Q: A phenylalanine sits in a loop of our target, a DksA C4-type domain-containing protein from Acidithiobacillus. How does a 94-residue minibinder meet it?

The target sequence is: MKLAKTQRAFTESMRSKYPNLFPEPENEDYAINRYGIEVYQGWFPIVEHMIDQIAAYAEHHEIDDFLRITQIKTDYCLLRCNTTLQNDELNQIINAHNEQATHTCEQCGNPGEIRVERRWKTVLCDMCNSKK

The starting binder is: SNNLSVPQKIAILKGVVKEANDLIAKIEREKELSNADANRISLVKQALQILLNTISKVETGVLTDEPKIKATLGRYSRSIRRFIKKLKKILASN

Predicted starting complex, target first:
């Protein structure tokens, strides 16, 4: 219930939870270091669960010294997550959470749908869409 | 160890990477791999590339903090040696 309300607070929460899953902060070549996690609060629970599964995957395969999350953002209406290692199993984790995100309002977390009538696509519930 | 210079650690680590790559090449020539083994080898190849990229950053002066460099190279060395043990098990499992 008491979720982080800002991208910065959420990003810091994820770095604290998984200090070795993100690149060293001084490496500003990575978007995660420059911009943090770039989704709105409605998707924070989805993103945290995705990060949990990526962390578990890294530990299980003993690649936690190499696997880093380098970008998490909304790309139009889709959840994008980039990592330093990529394969079909990691893509399956990311794609499952992207699928969930396309049915979840990015602003509030209630059920939502892709809104194509806007200047760019986004996922919003009816209430949040009426405010925009 | 801590007694070795960064260039000495890099030279040793390049040898360990070559050993891992030679094992992978032999496995790929000689084995029919399960999906699980193929997936692990793909992850190891990518980890080796990350390690080589890190070495390149040290050699070109992008990374300069020697205590952090030594710690990072040490962690990489231990991880790659564990990968080598697993690759040898795959190769031996005829």
């Amino acid at each position: 219930m008491k979720l982080a309300k800002t991208q910065r607070a959420f990003t810091e929460s994820m770095r604290s939870k998984y200090p070795n899953l993100f690149p060293e902060p001084e490496n500003e070549d990575y978007a995660i270091n420059r911009y943090g996690i770039e989704v709105y609060q409605g998707w924070f629970p989805i993103v945290e669960h995705m990060i949990d599964q990526i962390a578990a995957y890294a530990e299980h395969h003993e690649i936690d010294d190499f696997l880093r999350i380098t970008q998490i953002k909304t790309d139009y209406c889709l959840l994008r997550c980039n990592t330093t290692l990529q394969n079909d199993e990691l893509n399956q984790i990311i794609n499952a959470h992207n699928e969930q995100a396309t049915h979840t309002c990015e602003q509030c977390g209630n059920p939502g749908e892709i809104r194509v009538e806007r200047r760019w696509k986004t996922v919003l519930c009816d209430m949040c869409n009426s405010k925009k | 160890s801590n007694n070795l210079s960064v260039p000495q650690k890099i030279a040793i680590l390049k040898g360990v990477v070559k050993e891992a790559n030679d094992l992978i090449a032999k496995i790929e020539r000689e084995k029919e791999l399960s999906n699980a083994d193929a997936n692990r080898i793909s992850l190891v190849k990518q980890a080796l590339q990350i390690l080589l990229n890190t070495i390149s950053k040290v050699e070109t002066g992008v990374l300069t903090d020697e205590p952090k460099i030594k710690a990072t190279l040490g962690r990489y060395s231990r991880s790659i040696r564990r990968f080598i043990k697993k690759l040898k098990k795959i190769l031996a499992s005829n």

A: That residue is target F66, and binder A47 and I50 from helix 2 gather around it with Y76, S79 and F83 from helix 3. Helix 2 also meets target Y57, H61, I63, L85 and Q86, while helix 3 reaches I63 and the acidic E26, E62 and D65. Structures and outcomes here are computed, with verdicts from a model's rating of the interface rather than an experiment. Each variant is built on and compared with the incumbent, the best design so far.

Q: What does S79→R do in binder helix 3?

A: Predicted affinity falls sharply. Binder S79 hydrogen-bonds to target D65 and rests against F66, whereas the arginine variant cannot be placed reliably on the target. The likely reason is that this spot has too little room for a long side chain, even one whose charge complements aspartate.

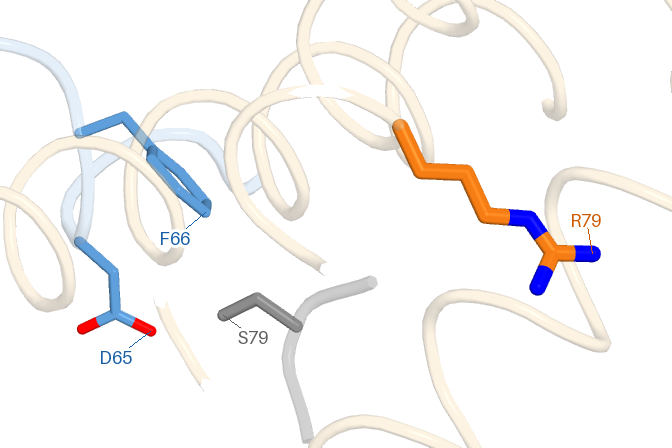
S79→R is laid onto the earlier design's pose, with the old side chain gray, the new one orange, and target D65 and F66 blue. Only one of the repeated predictions is pictured each time, with dashes for its possible hydrogen bonds; some don't hold up in repeat predictions, and the text doesn't count them.

Q: What about K9→R together with N21→S, in helix 1?

A: The pair is predicted to be neutral, so the incumbent stays. Neither binder position makes consistent contact with the target before or after, which probably explains the indifference.

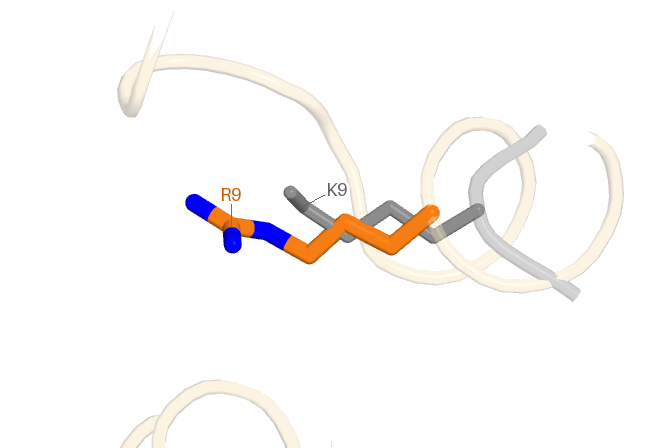
K9→R is shown with no target residue near enough to draw.

Q: And if S79→R comes with F83→M, also in helix 3?

A: That is expected to hurt badly. In the incumbent, binder F83 lies against target I63 and F66, a turn away from the serine. The variant has no dependable bound arrangement. Since S79→R does similar damage alone, the methionine's own effect is unknown, except that it provides no rescue.

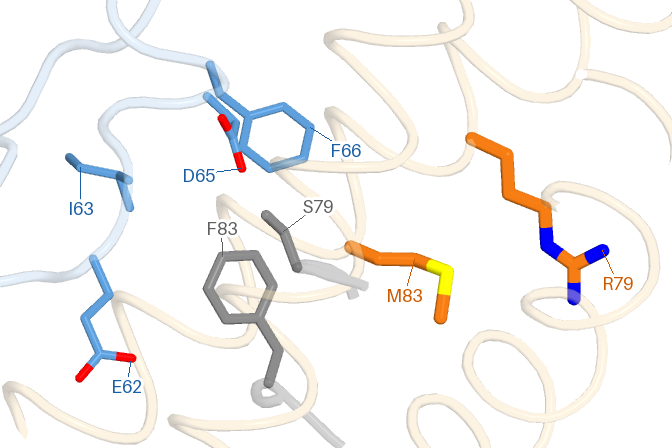
F83→M and S79→R are laid onto the earlier design's pose beside target E62, I63, D65 and F66.

Q: How does N39→Q fare in helix 2?

A: Predicted affinity rises, and this variant becomes the incumbent. Binder N39 only grazes target N87 and E89. Glutamine lies along N87, D88 and E89, hydrogen-bonding to N87 and to both the side chain and backbone of D88. Its extra methylene seems to bring the same amide group within reach of these polar partners.

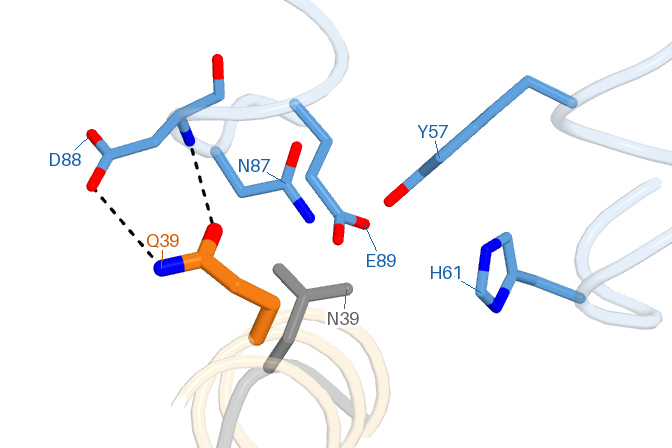
N39→Q appears with target Y57, H61, N87, D88 and E89.

Q: One turn along that helix, what comes of S42→I?

A: It is expected to help, and is carried forward with Q39. The serine hardly reaches target Q86, while isoleucine settles against target N87. A larger side chain may cover this loop better. The predicted gain comes even though binder Q39 loses its side-chain hydrogen bond to target N87 and binder L43 loses touch with target H61 and L85.

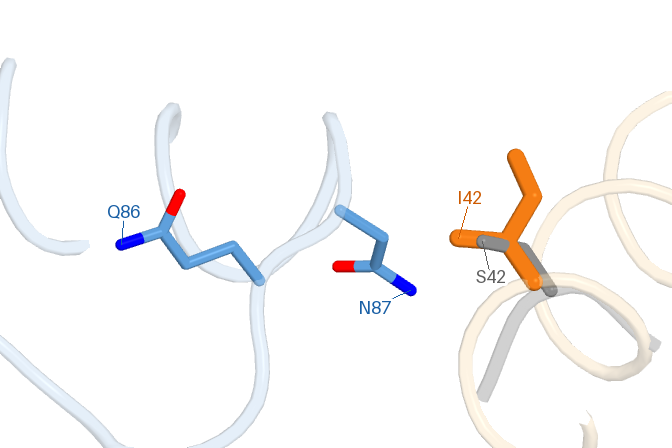
S42→I is shown beside target Q86 and N87.

Q: What happens next door with L43→G?

A: The edit is predicted to be strongly deleterious. Binder L43 nestles against target Y57, I63 and N87, and with glycine no reliable complex emerges. Removing the side chain presumably leaves a hydrophobic gap, and glycine may also loosen the helix.

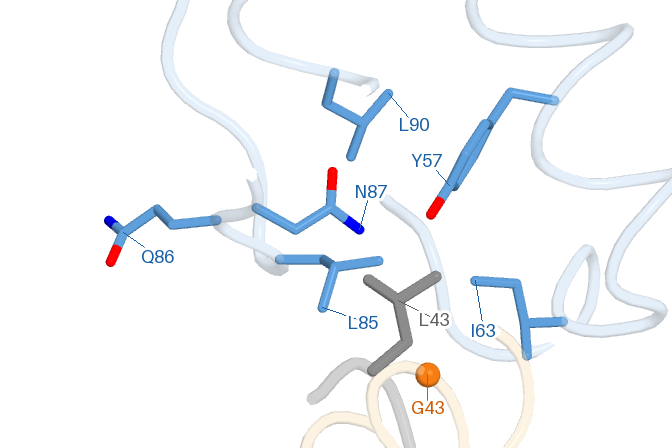
L43→G appears among target Y57, I63, L85, Q86, N87 and L90.

Q: And I80→V, in helix 3?

A: Predicted affinity holds about level, and I80 stays. Isoleucine touches target F66, while valine, one carbon smaller, has no lasting target contact. That particular touch apparently contributes little.

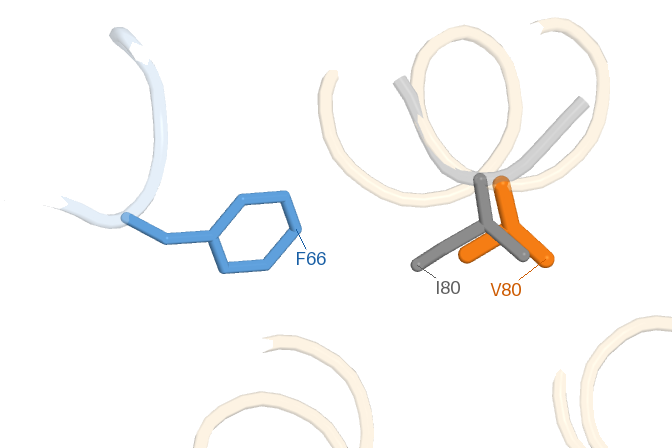
I80→V is shown with target F66.

Q: Back in helix 2, what does L43→Y do?

A: Predicted affinity drops steeply. Tyrosine keeps the contact with target I63 and leans on H61, hydrogen-bonding to it, but gives up leucine's contacts with Y57 and N87. The backbone of binder Q39 also loses its hydrogen bond to target N87. Taken with glycine, this suggests a site suited to a medium aliphatic side chain, where a new hydrogen bond cannot make up for a poor fit.

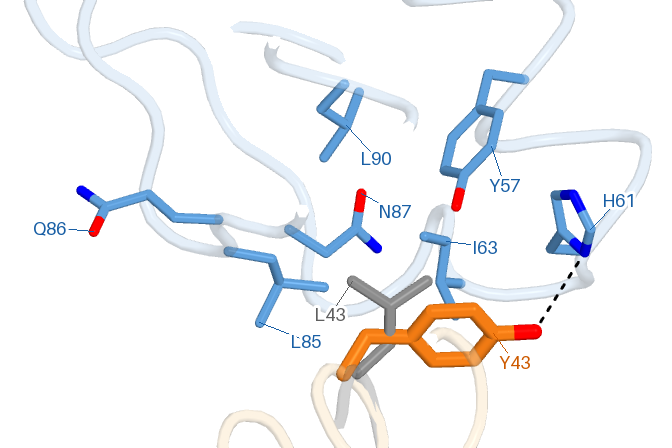
L43→Y appears among target Y57, H61, I63, L85, Q86, N87 and L90.

Q: How about I50→Y, farther along helix 2?

A: It is expected to hurt. Both side chains meet target F66, and tyrosine also reaches T84. Binder L51 gains contact with target F66 too, and binder R75 forms a salt bridge with target D65. These added contacts do not explain the decline, and they show why a longer contact list need not mean a better design.

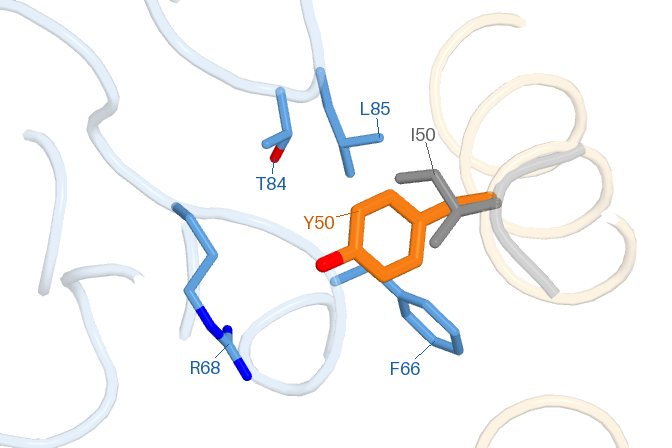
I50→Y is shown with target F66, R68, T84 and L85.

Q: What is the outcome of T72→K, in helix 3?

A: No real change in affinity is predicted, so T72 remains. Neither residue engages the target consistently. A salt bridge that binder K68 makes with target E24 in the incumbent disappears, apparently at little cost.

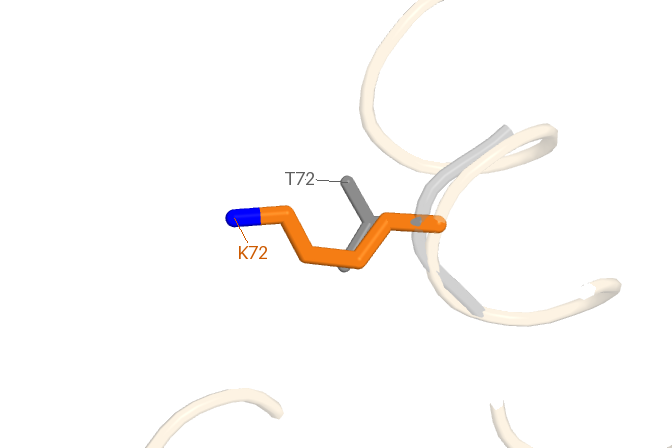
T72→K appears without any target residue close enough to draw.

Q: What if helix 2 takes Q39→S?

A: Predicted affinity falls. Serine keeps the hydrogen bond from its own backbone to target N87 and still touches E89, but loses glutamine's packing against N87 and D88 and its hydrogen bonds to D88. Both serine and asparagine fare worse than glutamine, which points to reach as well as polarity mattering here.

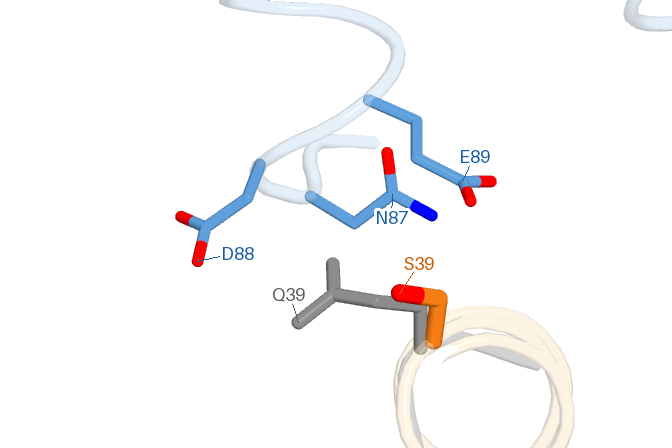
Q39→S is shown beside target N87, D88 and E89.

Q: And Q39→S combined with Q46→W in the same helix?

A: Together they are predicted to be severely deleterious. Binder Q46 rests on target L85 and hydrogen-bonds to the backbone of Q86. Tryptophan instead spreads over target I63, F66, L67, T84 and L85, bonding to the backbone of T84, while binder S39 has no stable contact.

Other binder residues shift as well: L43 trades target Y57 and N87 for H61, K68 loses target E24, F83 meets target E62, and R75 approaches the like-charged target R68. The bulky ring may be displacing the binder, but Q46→W is never seen alone, so its share is uncertain.

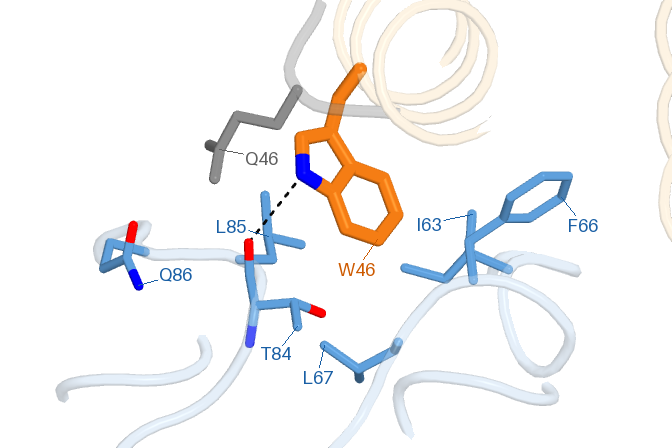
Q46→W appears with target I63, F66, L67, T84, L85 and Q86.

Q: What do R40→W and L51→A do together in helix 2?

A: They are predicted to be beneficial, and both enter the incumbent. Binder R40 merely brushes target H61, whereas tryptophan lies against it and hydrogen-bonds to its backbone. An indole offers both a broad face and an NH donor, which plausibly suits this spot. Binder position 51 has no persistent target contact either way, but no variant separates the edits, so the credit belongs to the pair.

Elsewhere, binder L43 regains target L85, and binder R75 forms a salt bridge with target D65 while nearing the positive R68.

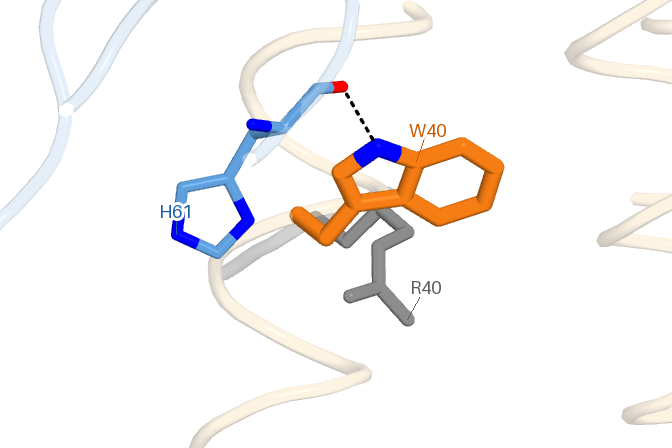
R40→W is shown with target H61.

Q: How does R75→K in helix 3 compare?

A: It is predicted to be neutral, and the incumbent keeps arginine. Lysine still lies against target D65 and near target R68, but lacks the salt bridge, which suggests that the bridge adds little overall.

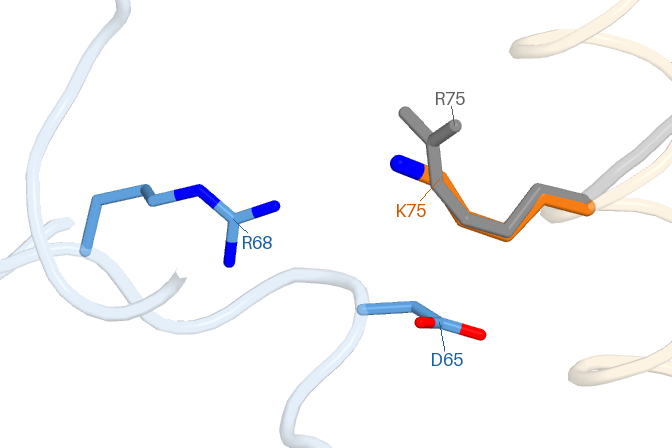
R75→K appears beside target D65 and R68.

Q: What about W40→N in helix 2 with F83→E in helix 3?

A: A large fall in affinity is predicted. Asparagine scarcely reaches target H61, and glutamate only skims target H61, E62 and I63, where phenylalanine covers I63 and F66. Binder L43 loses target L85 and binder S79 loses target F66. Binder K86 gains a hydrogen bond to the backbone of target H61, and binder R75 moves away from target R68, without making up the loss.

Removing both aromatic rings probably strips away useful packing, and glutamate brings negative charge to a hydrophobic patch flanked by acids. The blame cannot be divided between the edits.

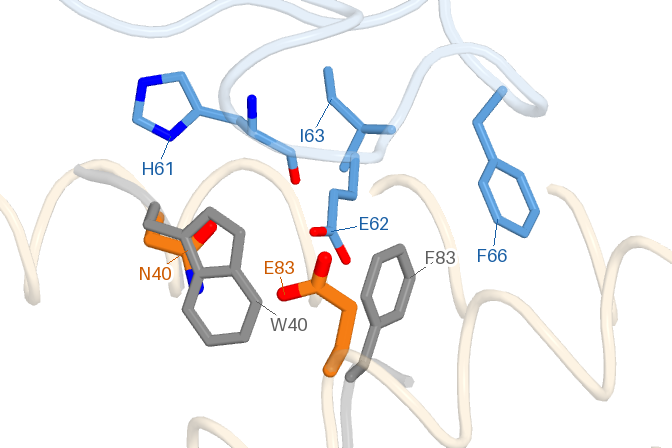
F83→E and W40→N are shown with target H61, E62, I63 and F66.

Q: And R75→M, in helix 3?

A: Predicted affinity is essentially unchanged, so the incumbent stands. Methionine keeps the contact with target D65 but has neither the salt bridge nor a positive charge near target R68. Arginine, lysine and methionine fare alike, so charge seems to matter little at this position.

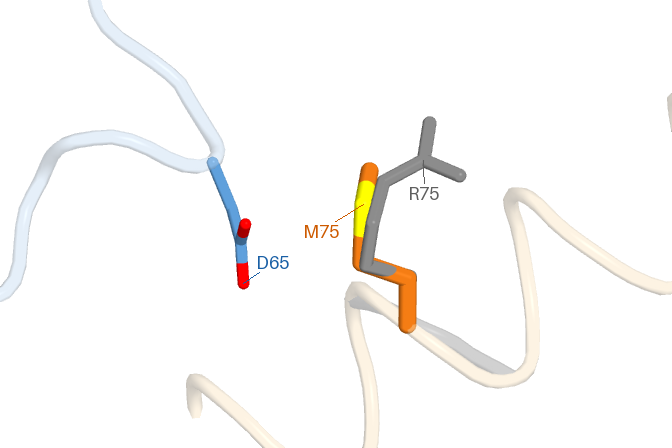
R75→M appears beside target D65.

Q: Which design comes out best overall?

A: The one carrying N39→Q, R40→W, S42→I and L51→A. It is predicted to bind far better than the starting binder, and its interface is modelled with confidence.

Its sequence is: SNNLSVPQKIAILKGVVKEANDLIAKIEREKELSNADAQWIILVKQALQIALNTISKVETGVLTDEPKIKATLGRYSRSIRRFIKKLKKILASN

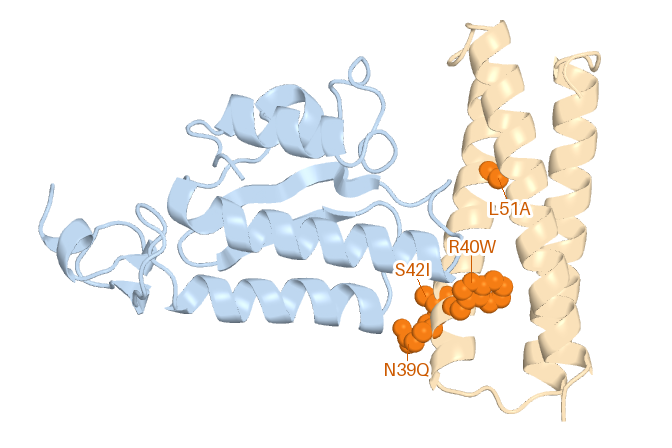
The whole final complex shows the target in pale blue and the binder in pale orange, with side chains that differ from the start as orange spheres.

Q: So what does this target want from a binder?

A: The predictions favor hydrophobic cover for target F66 and I63, supplied by binder A47, I50, Y76, I80 and F83, together with a leucine at 43 against target Y57, I63 and L85. Around that core they favor polar groups that reach their partners: binder Q39 to target D88, and binder Q46 to the backbone of target Q86. Binder R82 pairs with target E62 and D65, though no edit tests it.

Tryptophan at binder position 40, against target H61, is favored in company with A51. So is isoleucine at 42, although its contact with target N87 does not persist in the final model. Binder positions 9, 21, 72, 75 and 80 tolerate the edits tried.

On the binder, the predictions argue against arginine in place of the small S79, glycine or tyrosine at 43, tyrosine at 50 and shorter side chains at 39. They also disfavor Q46→W paired with Q39→S, and W40→N paired with F83→E.